Designing a minibinder against a Verrucomicrobiota PAS domain-containing protein

An aspartate stands out in this binding site, a negative charge on a helix beside a long run of mostly nonpolar side chains. It belongs to our target, a PAS domain-containing protein from Verrucomicrobiota.

Target sequence, possibly one domain of the protein: MVPDDLQNKAVQYVSGDMSAPERENFEVLLAWNTELRADVGRLSDAVGALALAEVPAGVTPSAGLKARILNSVAALAGQAGAEALVKTDAEGRIEWVNDAFTAMCGYSLDELKGRRPGAVLQGAETDSAAVGRIRDSMLAGRACRETLINYHKDGSAYRVDVRIDPILDEDGRRLCFVARERKLEMV

Starting binder, with 67 residues and three helices: SEEELYKYLHRIYIYFVEFLRERGVLITHEVKKVILRDIREEVKREGIEAEEQMDKLERRFVNGSNN

A model of the two together, with the target as the first chain:
């Protein structure tokens, strides 16, 4: 069941009443939650159906157009898969990650779920001042962006650019966090 | 007519939204943008003047609230 606060956001998303950052964060929630995707789909279909109730059926696009659209979507999925994504609860405990994240860190979702990312990924060379700034921002319900050293499951270190955004309800209370992570080249 | 062309292109767009949804594709803003882009390119290849109609569809489904 989708909470009322997420339902309100689904309406805003379908209506186009979101800023670009808000839309991007909501799309992480859509990647995570199949019920939310279904609700957005139903809302989107209702809007489209009301607008096109009298449009004649029987339109069949060319096979060439179908193939091009399938290729375009596949290419887009390849680009979207480059960014590692995390969805947490309001306290920062992992609820979901995408495949790019598991490939980056070497841990499966089962190994990560319920844990804070820092408890699993940080280590001896991780900058404690950056960790402190992340903690303070998350406690305050504020967005933050930091560069950290994380450790793959195999023990190898890598640098990551982490952007963390809160998802807030109408009253400004935290519902959850989403994080976007990009592996940086070690220079 | 321009109205008939718009309705036809709108139906093509809806067709592809449903076609992709049935295949498990999440219909994000980026997916909507590529659907409309590829439709726009197809009508250009066919020599059909549809930029106004395609701009109207993009405003409605990608770029903001249409109420």
């Amino acid at each position: 069941m989708v909470p009322d606060d997420l339902q309100n956001k689904a309406v805003q998303y379908v209506s186009g009443d979101m800023s670009a950052p808000e839309r991007e964060n909501f799309e992480v929630l859509l990647a995570w939650n199949t019920e939310l995707r279904a609700d957005v789909g139903r809302l989107s279909d209702a809007v489209g159906a009301l607008a096109l109730a009298e449009v004649p059926a029987g339109v069949t696009p060319s096979a060439g157009l179908k193939a091009r659209i399938l290729n375009s979507v596949a290419a887009l999925a390849g680009q979207a898969g480059a960014e590692a994504l995390v969805k947490t609860d309001a306290e920062g405990r992992i609820e979901w990650v995408n495949d790019a994240f598991t490939a980056m860190c070497g841990y499966s979702l089962d190994e990560l779920k319920g844990r804070r990312p820092g408890a699993v990924l940080q280590g001896a060379e991780t900058d404690s001042a950056a960790v402190g700034r992340i903690r303070d921002s998350m406690l305050a319900g504020r967005a933050c962006r930091e560069t950290l050293i994380n450790y793959h499951k195999d023990g190898s270190a890598y640098r990551v650019d982490v952007r963390i955004d809160p998802i807030l309800d109408e009253d400004g209370r935290r519902l959850c966090f989403v994080a976007r992570e990009r592996k940086l080249e070690m220079v | 007519s321009e109205e008939e062309l718009y309705k036809y292109l709108h139906r093509i767009y809806i067709y592809f939204v449903e076609f992709l949804r049935e295949r498990g594709v999440l219909i994000t803003h980026e997916v909507k943008k590529v659907i409309l882009r590829d439709i726009r390119e197809e009508v250009k290849r066919e020599g059909i003047e549809a930029e106004e109609q395609m701009d109207k569809l993009e405003r409605r489904f990608v770029n903001g609230s249409n109420n």

All structures and outcomes here are computed, with each verdict drawn from a predicted interface and none from an experiment. Each trial alters the baseline, meaning the best design so far, and substitutions always refer to the binder.

1. Q: What does H10S, in the first helix, do to the starting design? A: It is predicted to improve binding. His10 rests against target Ala51, whereas the smaller serine only grazes target Leu52. Binder Lys7 gains a salt bridge to target Glu54, and binder Ile14 meets target Gly48, so removing the ring may let the helix settle more snugly. H10S enters the baseline.

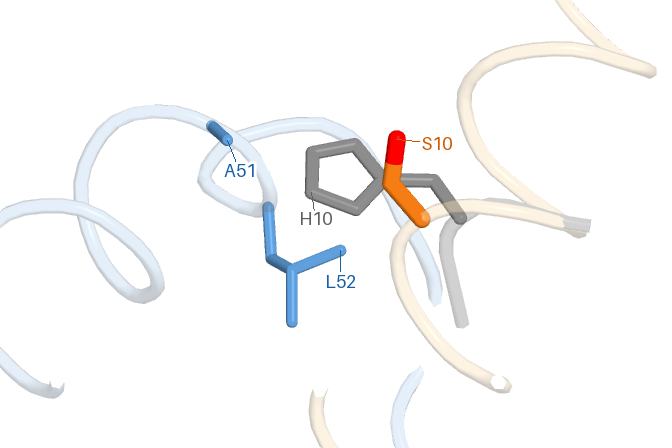
H10S beside target Ala51 and Leu52, with the old side chain in gray, the new one in orange and target residues in blue. Throughout, dashed lines are the polar contacts of just the one model drawn; the text goes by what most predictions agree on, which may be fewer bonds.

2. Q: How does F19S, farther along that helix, fare? A: It makes little difference in silico. Phe19 lies against target Leu70, while serine finds no lasting partner, and binder Asp38 picks up target Arg68. The aromatic ring seems dispensable, but the baseline stays as it is.

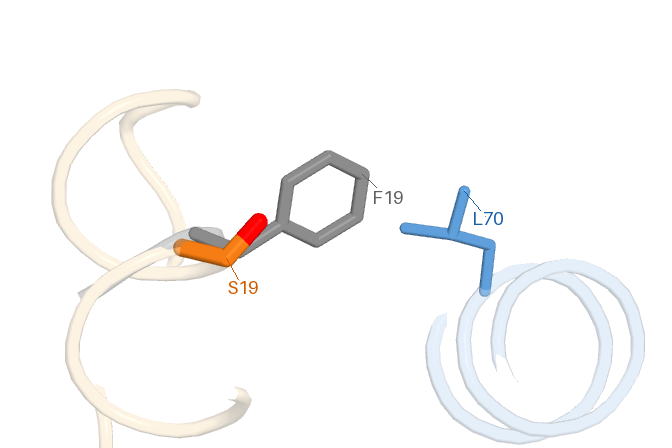
F19S with target Leu70.

3. Q: What about V34N, in the second helix? A: This substitution is expected to hurt. Val34 sits against target Ser72, but asparagine only skims Ser72 and Leu76. Binder Leu20 also loses target Val73, and binder Arg37 loses its hydrogen bond to Ser72. A polar amide probably fits this partly nonpolar patch poorly, and valine stays.

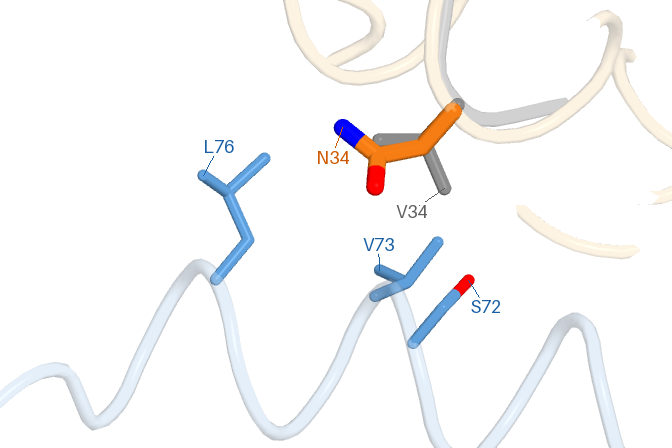
V34N with target Ser72, Val73 and Leu76.

4. Q: What follows from pairing E18R in the first helix with N63D in the third? A: The pair outperforms the baseline by a wide margin in silico. Glu18 holds a negative charge near target Asp45, and arginine replaces that repulsion with a salt bridge, although the bridge from binder Lys7 to target Glu54 disappears. Position 63 has no stable target contact in either form. The charge reversal is thus the likelier cause, though it is not tested alone. Both substitutions are kept.

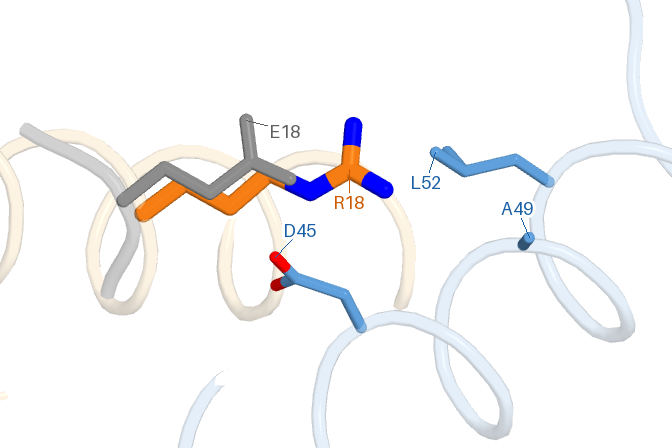
E18R with target Asp45, Ala49 and Leu52.

5. Q: How does the design respond to L20A, in the first helix? A: Binding is predicted to be severely impaired. Leu20 nestles against target Ile69 and Val73, and alanine holds on to neither. Its methyl group is presumably too short to cover this hydrophobic surface, so the baseline keeps leucine.

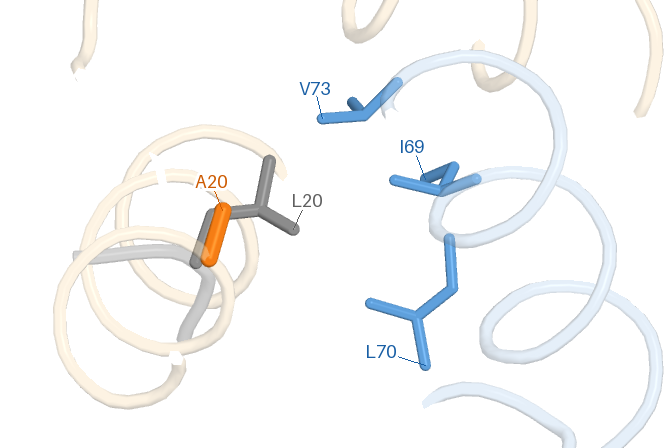
L20A with target Ile69, Leu70 and Val73.

6. Q: What happens with F19Y and R21D in the first helix, plus S65A in the tail? A: The variant underperforms in silico. Arg21 touches target Gly41 and forms a salt bridge with Asp45, and aspartate does neither. Tyr19 keeps target Leu70 and adds Lys66, while position 65 stays marginal. Elsewhere, binder Leu20 loses target Ile69, and binder Glu42 gains a hydrogen bond to target Ser62. The lost salt bridge is a plausible cause, but the effects cannot be separated, and none of the substitutions is kept.

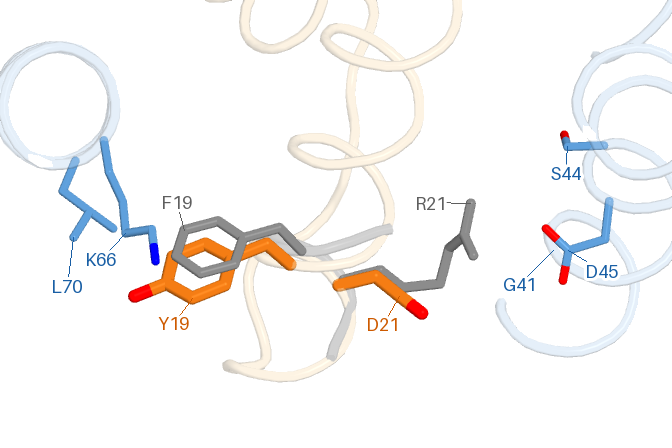
F19Y and R21D with target Gly41, Ser44, Asp45, Lys66 and Leu70.

7. Q: What is the effect of M54L, in the third helix? A: Predicted binding is essentially unchanged. Neither methionine nor the similarly hydrophobic leucine makes a persistent contact with the target. The baseline stands.

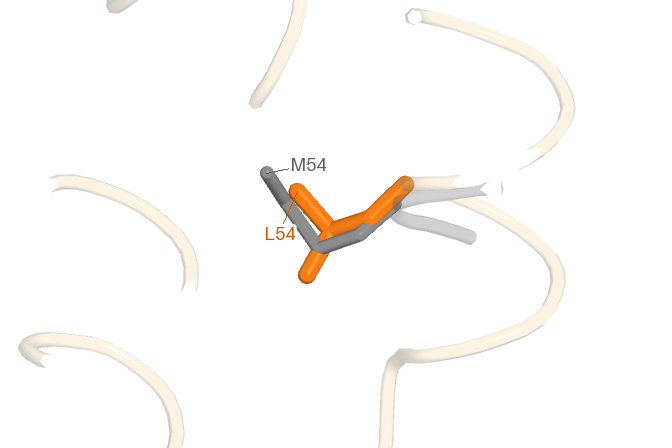
M54L, with no target residue near enough to draw.

8. Q: Where do I12T in the first helix, V34L in the second and G64H in the tail leave us? A: About level with the baseline in silico. Threonine loosens the hold that Ile12 has on target Val59 and Pro61. Leu34 keeps target Ser72 and adds Leu76, His64 settles against target Ser15 and Gly16, and binder Ile35 loses target Ile69. Gains and losses may cancel, and nothing is carried forward.

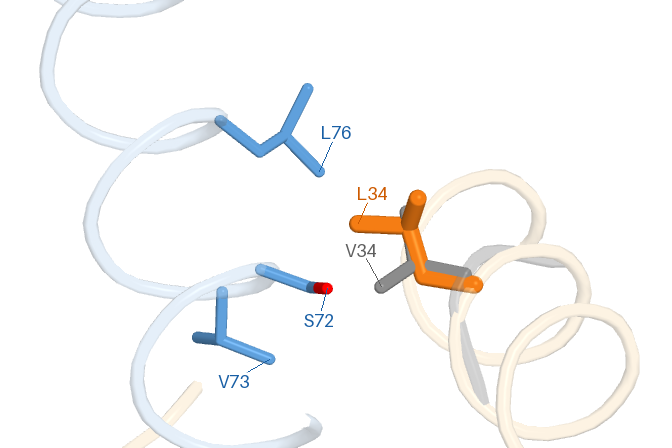
V34L with target Ser72, Val73 and Leu76.

9. Q: What comes of F19L together with V43P, in the second helix? A: The pair is expected neither to help nor to hurt. Position 19 shifts from target Leu70 to Lys66, and position 43 stays out of the interface. Binder Tyr15 loses its packing and hydrogen bond with target Lys66, a residue that binder Arg23 now approaches with like charge, and binder Leu20 loses target Ile69. Possibly offsetting this, binder Lys7 and Arg45 meet target Glu54 and Arg68, respectively. The baseline is unchanged.

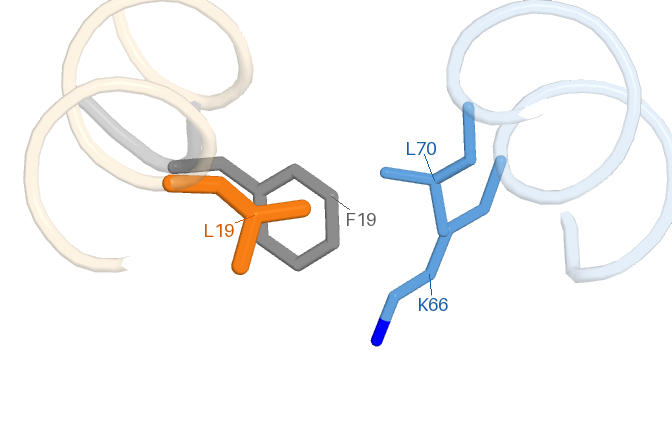
F19L with target Lys66 and Leu70.

10. Q: And if F19L, V43P and M54L come together? A: The combination is predicted to improve binding. Leu19 only brushes target Lys66 and Leu70, where phenylalanine rests on Leu70, and positions 43 and 54 still have no stable target partner. Binder Tyr15, Leu20, Arg23 and Arg45 change as in trial 9. The contacts do not explain why parts that are neutral separately help together. All three substitutions join the baseline.

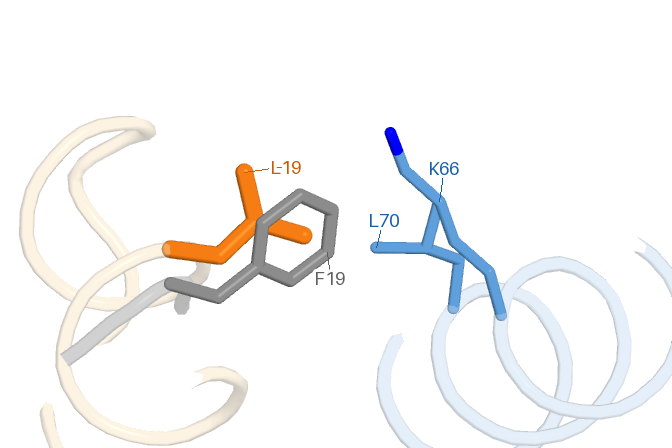
F19L in this combination, with target Lys66 and Leu70.

11. Q: How do E30I and V34Y, both in the second helix, perform? A: They underperform badly in silico. In the baseline, Glu30 lies against target Leu76 and Val34 against target Ser72. The variant cannot be placed reliably on the target, so its contacts are unknown. Tyrosine may be too bulky here, though E30I could also be responsible. Both are dropped.

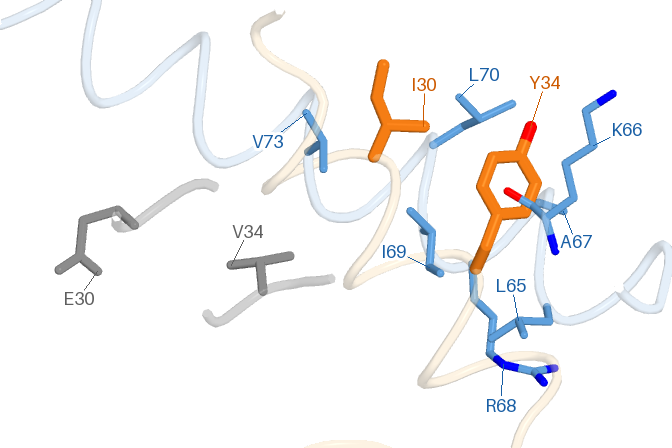
V34Y and E30I laid onto the earlier design's pose, with target residues including Leu65, Arg68, Ile69 and Val73.

12. Q: What do R11D and R21Y, both in the first helix, bring? A: They are expected to hurt greatly. Arg11 hydrogen-bonds to the backbone of target Leu52 and Val55 and lies along the adjoining loop, whereas aspartate retains only target Pro56 and Val59. Tyr21 offers target Asp45 a hydrogen bond in place of a salt bridge, and binder Arg18 loses its own bridge to Asp45. Other contacts shift too, but losing these arginine interactions probably matters most. Neither substitution can be blamed alone, and neither is kept.

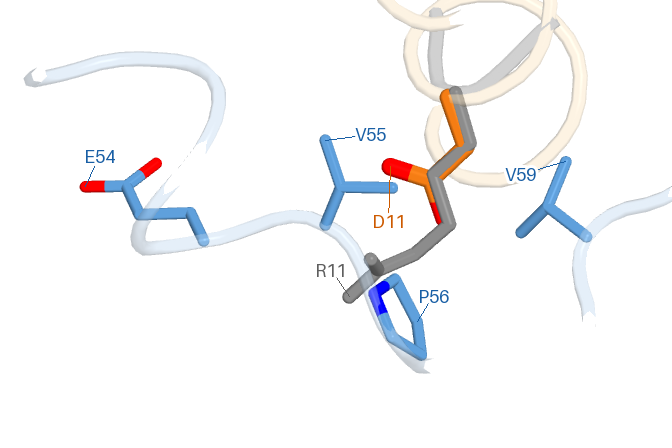
R11D, with the old binder laid onto the new pose, beside target Glu54, Val55, Pro56 and Val59.

13. Q: What of R37K and E42D in the second helix, with R60E in the third? A: The computed result is about the same. Lysine gives up the hydrogen bond from binder Arg37 to target Ser72, while Asp42 preserves the contact with target Leu65 and the salt bridge to Arg68. Glu60 engages target Ala51 more fully, and binder Arg45 parts from the like-charged Arg68. These changes appear tolerated but are not adopted.

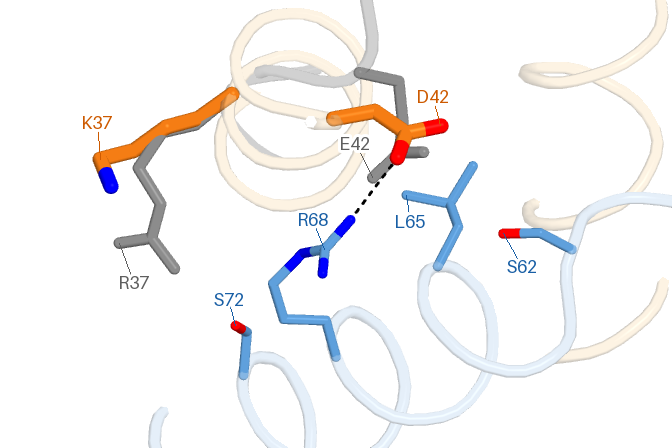
E42D and R37K with target Ser62, Leu65, Arg68 and Ser72.

14. Q: How do K32R and R37A, in the second helix, compare with the baseline? A: They roughly match it in silico. Arg32 hydrogen-bonds to target Tyr13, which lysine hardly reaches, and Ala37 forfeits the hydrogen bond to target Ser72. Together with trial 13, this suggests that the latter bond is dispensable. The baseline remains.

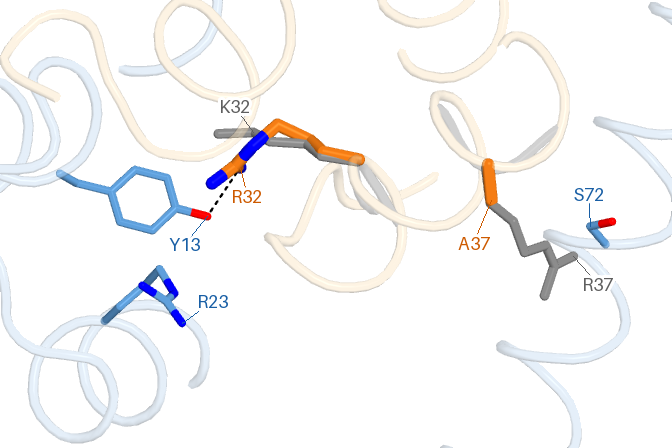
K32R and R37A with target Tyr13, Arg23 and Ser72.

15. Q: What does Y8R, early in the first helix, do? A: It leaves predicted binding much as it is. Both side chains lean on target Val59, and binder Arg11 gains packing against target Val55. Arginine's hydrocarbon stem may stand in for the ring. The substitution is not retained.

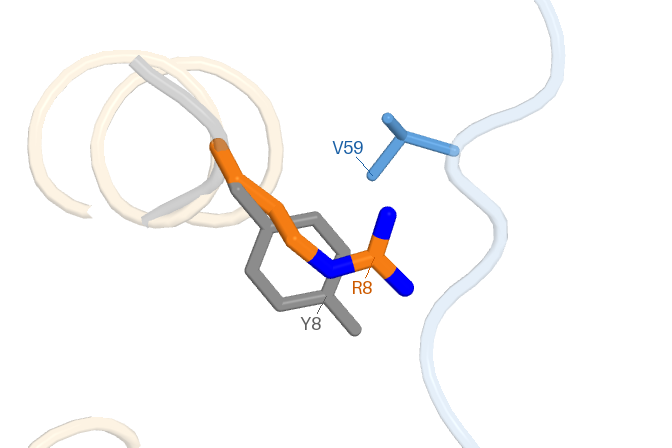
Y8R with target Val59.

The best design carries H10S, E18R, F19L, V43P, M54L and N63D. It far outperforms the starting design in silico, and its interface is predicted with confidence.

Final sequence: SEEELYKYLSRIYIYFVRLLRERGVLITHEVKKVILRDIREEPKREGIEAEEQLDKLERRFVDGSNN

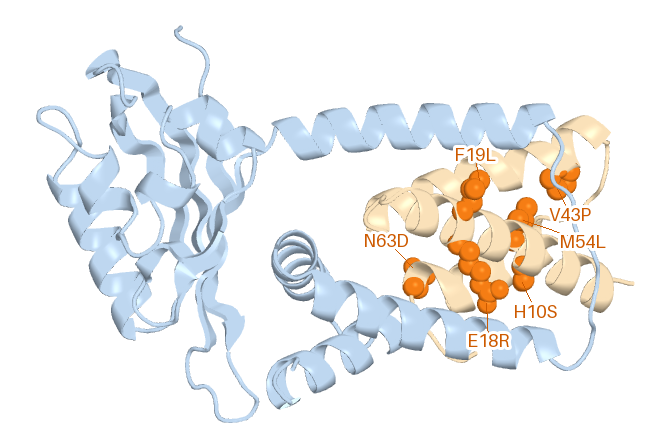
The final complex, with the target in pale blue, the binder in pale orange and side chains that differ from the start as orange spheres.

What, then, does this target want? The predictions favor arginines at binder positions 18 and 21, facing target Asp45, and another at 11 to bond with the backbone of target Leu52 and Val55. They favor a substantial hydrophobic side chain at 20, against target Val73, a small residue such as serine at 10, and a modest nonpolar one at 34. Binder Ile12, Tyr15, Phe16 and Ile35 cover the target's nonpolar stretch from Val59 to Ile69, and an acid at 42 pairs with target Arg68, though none of these is tested alone.

Binder positions 8, 19 and 37 appear permissive, and Leu19, Pro43 and Leu54 are favored as a set. The predictions argue against alanine at 20 and asparagine at 34. Less certainly, because those substitutions come in groups, they also discourage acids at 11, 18 or 21, tyrosine at 21, and the pairing of Ile30 with Tyr34.